Engineer: The target is ribosome-binding factor A from Nitratiruptoraceae: MKPSEIKRKRQASLLRELISEAVGQLDDERLHGITVTEVDVKKGGYDADVYIDKSFYSPEEQKEILKALKKAAPLLQSYCLEMSGWFKCPKFHFKFDELLDQQKKIEDLFAKIKEEK

The starting antibody Fv, numbered sequentially along each chain, is: VH: DVQLQESGPSLVKPSQTLSLTCSVTGDVISVKSLSWIRKFPGNRLEYMGYVFLGVLISYNPSLKSRISITRDTSKNQYYLDLNSVTTEDTATYYCANLPKGYWGQGTLVTVSA VL: DIVLTQSPATLSVTPGNSVSLSCRASQSILILFHWYQQKSHESPRLLIKAISQRVSGIPSRFSGSGSGTDFTLSINSVETEDFGMYFCQQSSRAPFTFGGGTKLEIK

In silico complex, binder last:
């Protein structure tokens, strides 16, 4: 793993912790129960993808949550900059984590194949 | 280079509201968050809460219904209100910007009849 | 709440010797764990932030280490100006909490 990738992963770990805490302090109750599953700091350190667990949300709820997070993103970025003490903090792009959903699709497919035998 | 200074009464009667002011001077723009911490007799420190940009607010649950932390940006001042005090609220009160390590000098508040 | 337990409560040392102060957290802390010094009649002074980052102006004899739930402040070759109270503090999860402190005193 390259040194720059190690640095970005360390940044991502701190951001995951800071974002999780700050979202719970927002005055939007829809956001108090979200779980940040991963932060991916992009090359250059100007942008980060922030992944949210989708397990307990309908598609309509997911859209509303992303809209609220997009509105809050500049505040969350400023908070993370203050609390980290870094010179620069990446801009946040919130997304629902599709990896777990993809794993379930594969597992369901294998279970379906097994049942047919 | 930031200076923080607490001000307010040194004596408060039980059941009253303790009100303190933290004044910020120097590089005031660099102070985006302000925390209140108190030290009890016996050297125990308690984090009371903070405000960030007047928007994100966090209070210690032990104080939840009694505490209010506010900011007046035009005066570069932050305020602590602690309602319904008892003698157990006797402590030295500090304001601080924890991320940068700036602390006020502290002010002793005694709660006594 | 994350409870921070410091040990020992009092540590007696002869100047010139080295010491280590322990702080144990009730839950894992990733990065935002800090050490403060407080001398009599003074405000707390931030020594080490984010586990191991020495604050500007803090002598190099102070160092921090640890991970998970176990954290250590080390002072190499203690000087007479180092005597006082030391507190650990976490800002990883609200409410932020302090340890109960370790008093460093002359032997």
């Amino acid at each position: 793993m390259k040194p720059s990738e190690i640095k970005r992963k360390r940044q991502a770990s701190l951001l995951r912790e800071l974002i999780s805490e700050a979202v719970g302090q927002l005055d939007d109750e829809r956001l108090h129960g979200i779980t940040v599953t991963e932060v991916d700091v992009k090359k250059g350190g100007y942008d980060a993808d922030v992944y949210i667990d989708k397990s307990f949300y309908s598609p309509e709820e997911q859209k509303e949550i992303l809209k609220a997070l997009k509105k809050a993103a500049p505040l969350l970025q400023s908070y993370c900059l203050e609390m980290s003490g870094w010179f620069k903090c990446p801009k946040f792009h919130f997304k629902f984590d599709e990896l777990l959903d993809q794993q379930k699709k594969i597992e369901d497919l294998f279970a379906k194949i097994k049942e047919e035998k | 280079d930031v200076q923080l200074q607490e001000s307010g009464p040194s004596l408060v009667k039980p059941s009253q509201t303790l009100s303190l002011t933290c004044s910020v001077t120097g590089d005031v723009i660099s102070v985006k968050s302000l925390s209140w911490i108190r030290k009890f007799p016996g050297n125990r420190l308690e984090y009371m809460g903070y405000v960030f940009l007047g928007v994100l607010i966090s209070y210690n649950p032990s104080l939840k219904s009694r505490i209010s932390i506010t900011r007046d940006t035009s005066k570069n001042q932050y305020y602590l209100d602690l309602n319904s005090v008892t003698t157990e609220d006797t402590a030295t009160y500090y304001c601080a910007n924890l991320p940068k390590g700036y602390w006020g000098q502290g002010t002793l508040v005694t709660v006594s009849a | 709440d994350i409870v921070l337990t410091q040990s020992p409560a009092t540590l007696s040392v002869t100047p010139g010797n080295s010491v280590s102060l322990s702080c144990r957290a009730s839950q894992s802390i990733l990065i935002l764990f800090h050490w403060y010094q407080q001398k009599s009649h003074e405000s707390p002074r931030l020594l080490i932030k984010a586990i191991s980052q020495r604050v500007s102006g803090i002598p190099s004899r102070f160092s921090g280490s640890g991970s998970g739930t176990d954290f250590t402040l080390s002072i190499n070759s203690v000087e007479t100006e180092d005597f006082g109270m030391y507190f650990c503090q976490q800002s990883s999860r609200a409410p932020f909490t302090f340890g109960g402190g370790t008093k460093l005193e002359i032997k």

Analyst: Every structure here is modeled, and every verdict on binding is a prediction drawn from that model rather than a measurement.

Engineer: Does light I29V + light A94T leave the target bound more firmly than the starting design does?

Analyst: Yes, more firmly, by prediction. In CDR-L3, light A94 only grazes target E21, whereas threonine brings a hydroxyl and hydrogen-bonds to it. Light R93 also gains a salt bridge to target E17 as light S92 loses its hydrogen bond there. Position 29 in CDR-L1 has no lasting contact either way, so threonine is the likelier contributor, though neither swap is isolated. The pair becomes the incumbent.

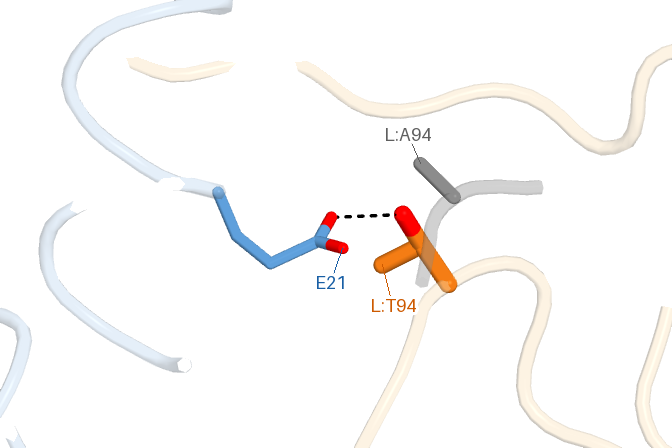
Light A94T beside target E21, with the old side chain gray, the new one orange and target residues blue. Here and below, any dashes link polar atoms that lie close in one sampled model; the text goes by what most predictions agree on, which may be fewer bonds.

Engineer: Which way does affinity move with heavy Y50D?

Analyst: Downward, in the prediction. Heavy Y50 in CDR-H2 hydrogen-bonds to target Q25 and Y79 and rests against Y79 and M83. The short, charged aspartate keeps none of this, and heavy S33 loses its hydrogen bond to target E82. The incumbent stays.

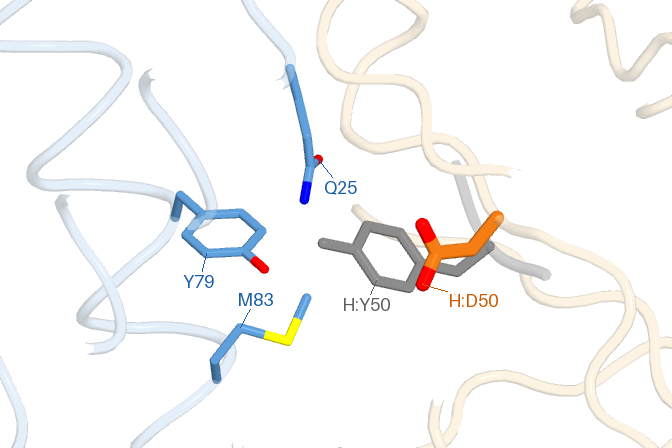
Heavy Y50D with target Q25, Y79 and M83.

Engineer: Would heavy S33M disrupt binding?

Analyst: No, it is predicted to enhance binding. This CDR-H1 position trades hydrogen bonds to target E82 for contact with target Y79 and M83, and light L32 and F96 also settle against M83. Covering that hydrophobic helical surface with a long, flexible side chain seems worth more than the serine's polar bonds. The swap joins the incumbent.

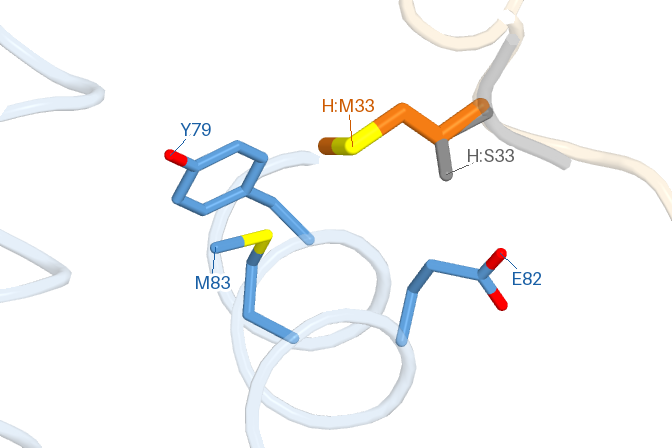
Heavy S33M with target Y79, E82 and M83.

Engineer: Does the heavy Y50N variant lose affinity?

Analyst: No, predicted affinity is about preserved. Yet asparagine gives up the tyrosine's hydrogen bonds and packing with target Q25 and Y79. Heavy S58 moves against Q25, but it does that with aspartate too, so the contacts don't explain the tie. The incumbent is unchanged.

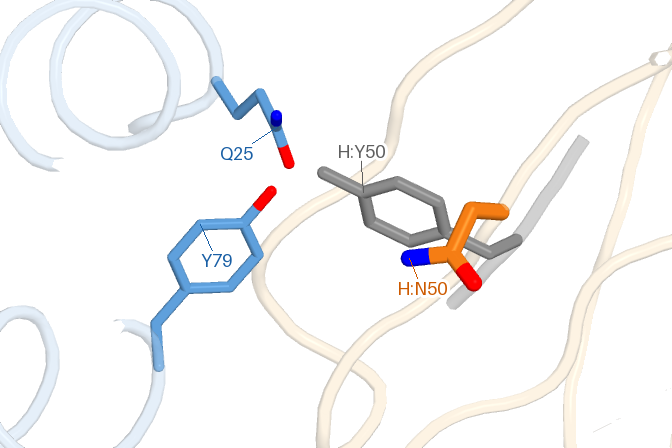
Heavy Y50N with target Q25 and Y79.

Engineer: Would replacing the incumbent with light L32G + light R93N improve our hit?

Analyst: No, the prediction is a large setback. Light L32 in CDR-L1 nestles against target L14, L18 and M83, and glycine has no side chain to fill that space. In CDR-L3, neutral asparagine forfeits the arginine's salt bridge to target E17 and merely brushes E17 and E21. Either loss could matter, and the pair is dropped.

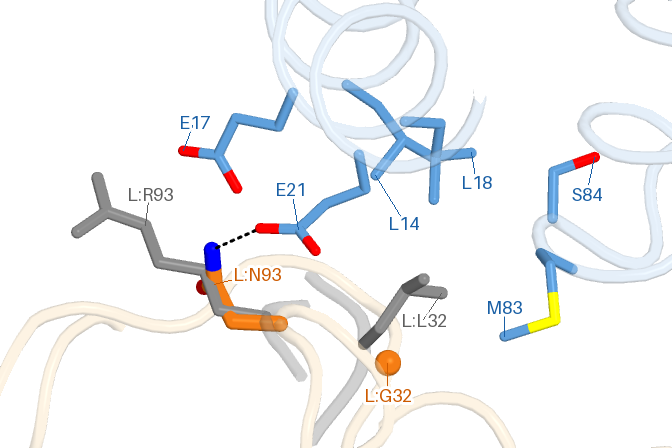
Light L32G + light R93N with target L14, E17, L18, E21 and M83.

Engineer: I'm curious whether heavy S58N holds the target more firmly than the incumbent does.

Analyst: No, about as firmly, in the model. Serine and asparagine at this CDR-H2 position both just skim target Q25, so exchanging small polar groups here probably changes little. We keep serine.

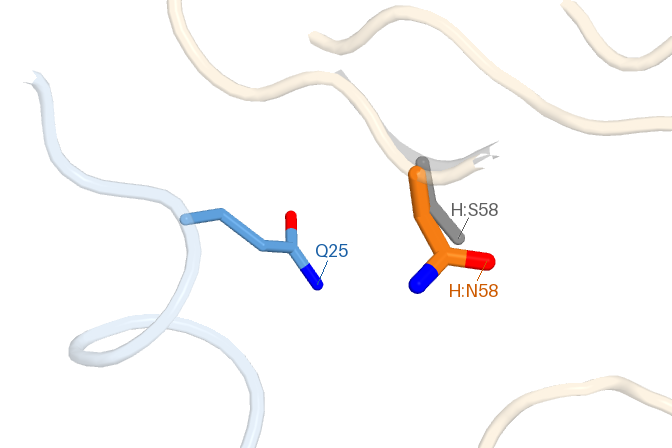
Heavy S58N beside target Q25.

Engineer: In which direction does heavy Y50F + light S91A take affinity?

Analyst: Downward, as computed. Phenylalanine keeps the ring against target Y79 but, lacking the hydroxyl, loses the hydrogen bonds to Q25 and Y79. Light 91 in CDR-L3 hardly reaches target M83 with either residue. The hydroxyl is a tempting explanation, but the swaps come together, and heavy Y50N loses the same bonds at no apparent cost. Neither swap is kept.

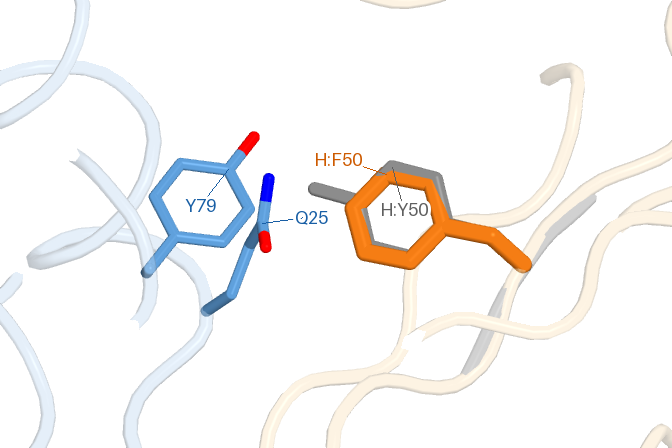
Heavy Y50F with target Q25 and Y79.

Engineer: Would light L32G alone disrupt binding?

Analyst: Yes, predicted binding is disrupted. The leucine's contacts with target L14, L18 and M83 vanish, presumably leaving that hydrophobic patch uncovered, and heavy N97 loses its hydrogen bond to target E82. The decline is smaller than with light R93N added, which suggests the arginine's salt bridge contributes too. Leucine stays.

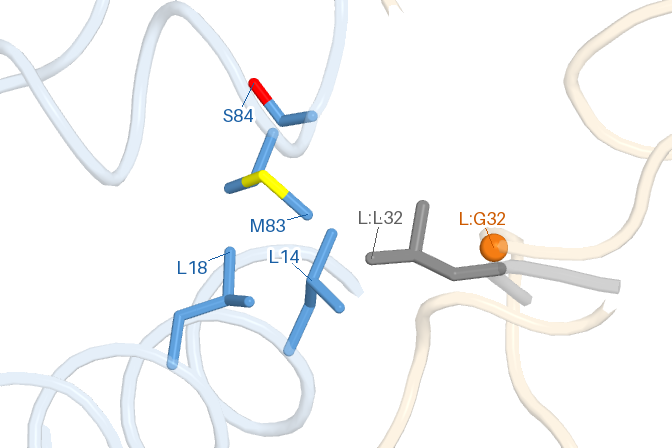
Light L32G with target L14, L18, M83 and S84.

Engineer: Does heavy M33T + light S52T lose affinity?

Analyst: Yes, affinity is predicted to fall. Threonine at heavy 33 touches target E82 and bonds to it through the backbone, but abandons the methionine's contacts with target Y79 and M83. Light 52 in CDR-L2 stays clear of the target in both forms. Although not isolated, the heavy swap echoes the original serine, suggesting that position needs nonpolar reach. The incumbent holds.

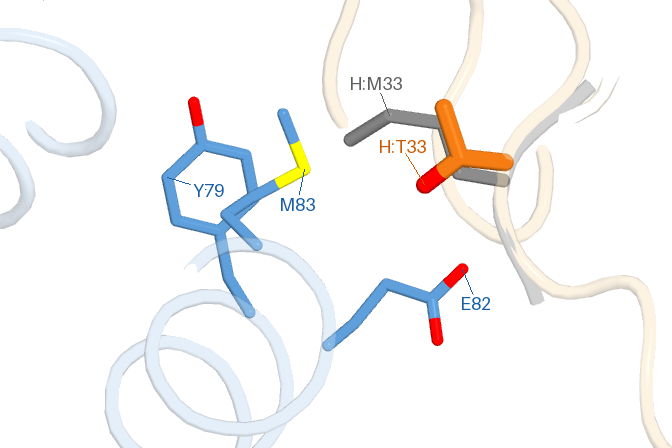
Heavy M33T with target Y79, E82 and M83.

Engineer: Would moving to heavy L56M + light L32Y improve our hit?

Analyst: No, it is a major predicted setback. In CDR-H2, methionine retains heavy L56's contacts with target Q25, L26, L75 and Y79 and adds A22. Tyrosine at light 32 keeps target L14 and L18 and hydrogen-bonds to L14's backbone, but loses M83. The ring may fit poorly, yet the contacts don't account for so large a drop, and neither swap can be singled out. Both are discarded.

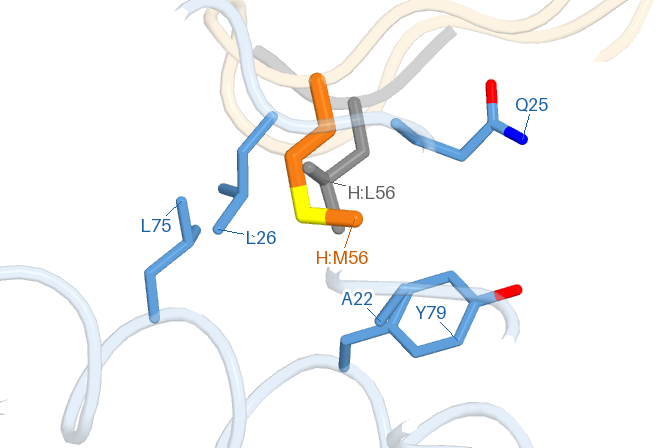
Heavy L56M with target A22, Q25, L26, L75 and Y79.

Engineer: Does heavy L56N + heavy S58A grip the target more firmly than the incumbent?

Analyst: No, far less firmly by prediction, and the model finds no reliable placement, so the new contacts are unknown. Heavy L56 lies against target Q25, L26, L75 and Y79, a mostly hydrophobic site that plausibly suits a polar amide badly. Heavy S58 only skims Q25, making it the less likely cause, though that is inference. The incumbent remains.

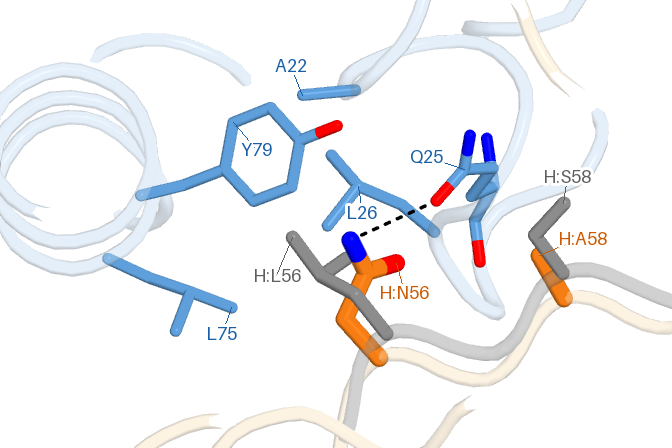
Heavy L56N + heavy S58A with target A22, Q25, L26, L75 and Y79.

Engineer: Where does affinity go with heavy F52S + light L32W?

Analyst: Sharply downward in the prediction, again without a trustworthy binding pose. Heavy F52 in CDR-H2 spans target L75, S78, Y79 and E82, a stretch of helix that serine is too small to cover. Tryptophan may meanwhile crowd the space light L32 fills by target L14, L18 and M83. Either could be responsible, and neither is kept.

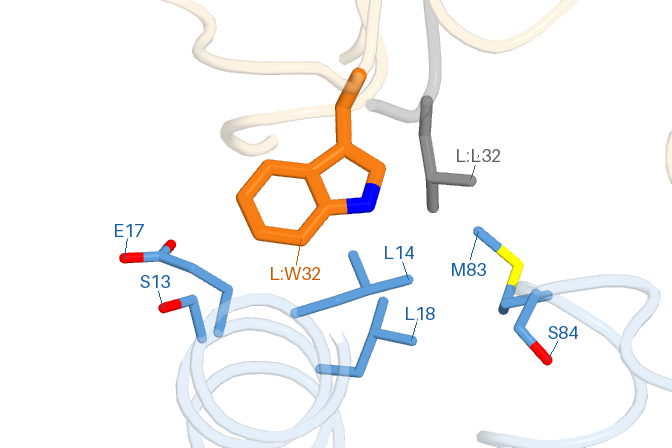
Light L32W, laid onto the incumbent's pose, with target L14, L18, M83 and S84.

Engineer: Would heavy Y50V disrupt binding?

Analyst: Yes, severely, according to the model. The short, branched valine has no sustained contact with the target, so the tyrosine's interactions with Q25 and Y79 are gone. Asparagine loses them too, so the contacts don't explain why valine fares so much worse. Tyrosine stays.

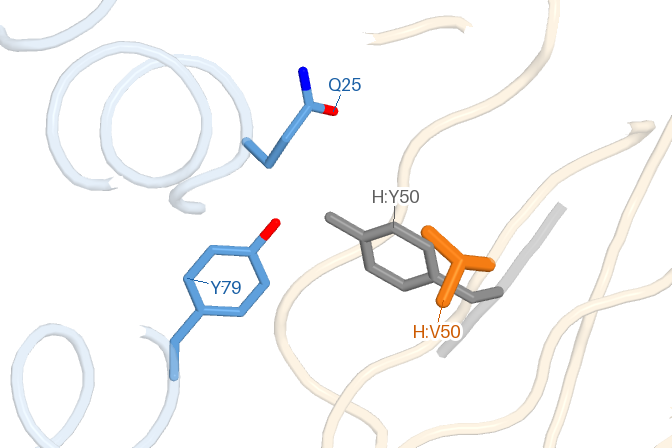
Heavy Y50V with target Q25 and Y79.

Engineer: Does light L32I + light S91L lose affinity?

Analyst: No, computed affinity is roughly preserved. Isoleucine meets target L14, L18 and M83 just as leucine does, suggesting that a similarly sized aliphatic group suffices. Light 91 remains at the fringe of M83 even as leucine, and light T94 loses a backbone hydrogen bond to target E21. The incumbent keeps its place.

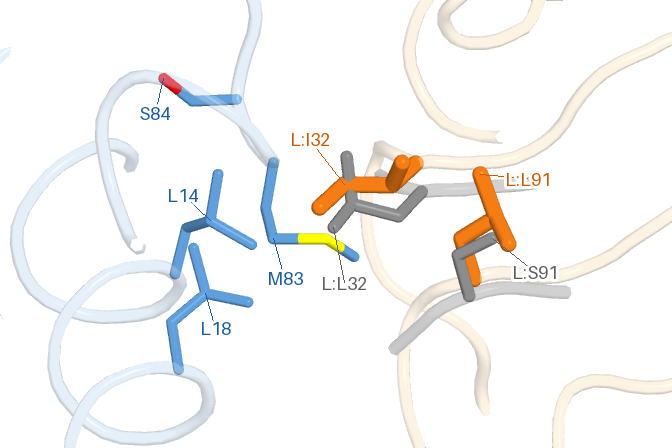
Light L32I + light S91L with target L14, L18, M83 and S84.

Engineer: Would heavy Y50L give us a better hit?

Analyst: No, a predicted setback. Leucine fails to take over the tyrosine's contacts with target Q25 and Y79, and heavy N97 loses its bond to target E82. Hydrophobicity alone apparently isn't enough here, so the swap is dropped.

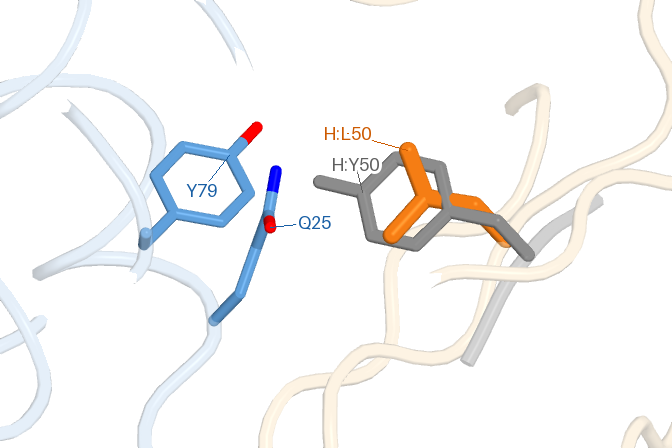
Heavy Y50L with target Q25 and Y79.

Engineer: Does light S92L leave the target bound more firmly than the incumbent does?

Analyst: Yes, more firmly, as modeled. In the incumbent, this CDR-L3 serine only grazes target E17 and E21. Leucine lies against E17, probably along the nonpolar stem of the glutamate, while light R93 keeps its salt bridge to the charged end. That appears to outweigh light L32 losing contact with target M83. The swap is carried forward.

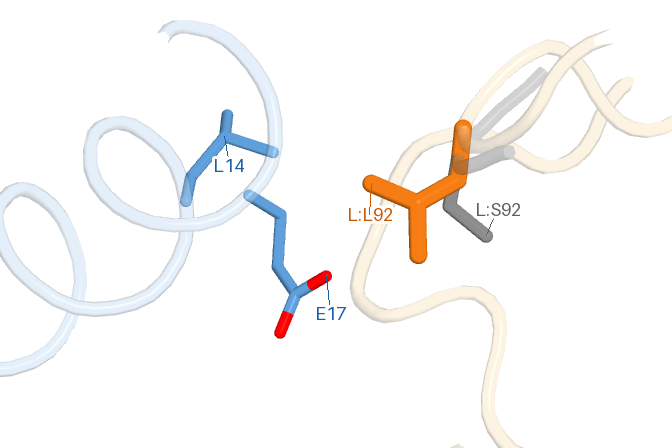
Light S92L with target L14 and E17.

Engineer: Which design comes out best overall?

Analyst: The one carrying heavy S33M + light I29V + light A94T + light S92L. It is predicted to bind far better than the start, with a confidently modeled interface. Its sequence is: VH: DVQLQESGPSLVKPSQTLSLTCSVTGDVISVKMLSWIRKFPGNRLEYMGYVFLGVLISYNPSLKSRISITRDTSKNQYYLDLNSVTTEDTATYYCANLPKGYWGQGTLVTVSA VL: DIVLTQSPATLSVTPGNSVSLSCRASQSVLILFHWYQQKSHESPRLLIKAISQRVSGIPSRFSGSGSGTDFTLSINSVETEDFGMYFCQQSLRTPFTFGGGTKLEIK

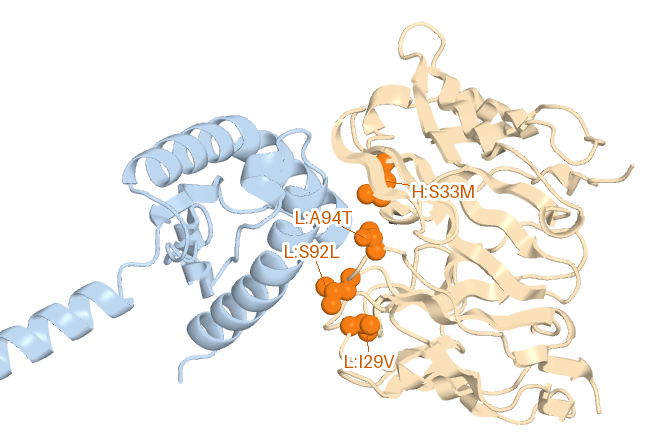
The final complex, with the target pale blue, the binder pale orange and side chains that differ from the start as orange spheres.

Engineer: What does this target want from a binder?

Analyst: The predictions favor nonpolar cover for its helical surface, with polar partners for its glutamates. Around target L75, Y79 and M83, that means a long hydrophobic side chain such as methionine at heavy 33, alongside heavy F52 and L56, though those two are only ever changed together with other positions. Tyrosine at heavy 50, bonding to target Q25 and Y79, is unbeaten, with asparagine an unexplained equal. Target L14 and L18 suit leucine, or apparently isoleucine, at light 32.

For target E17, the predictions favor arginine at light 93 with leucine beside it at 92. The modeled interface also pairs target E21 with light T94's hydroxyl, and target E82 with heavy K100's positive charge.

They argue against glycine at light 32, small polar residues at heavy 33, aspartate, valine or leucine at heavy 50, and removing the charge at light 93. Aromatics at light 32 and polar residues at heavy 52 or 56 also look risky, though that evidence comes only from paired swaps.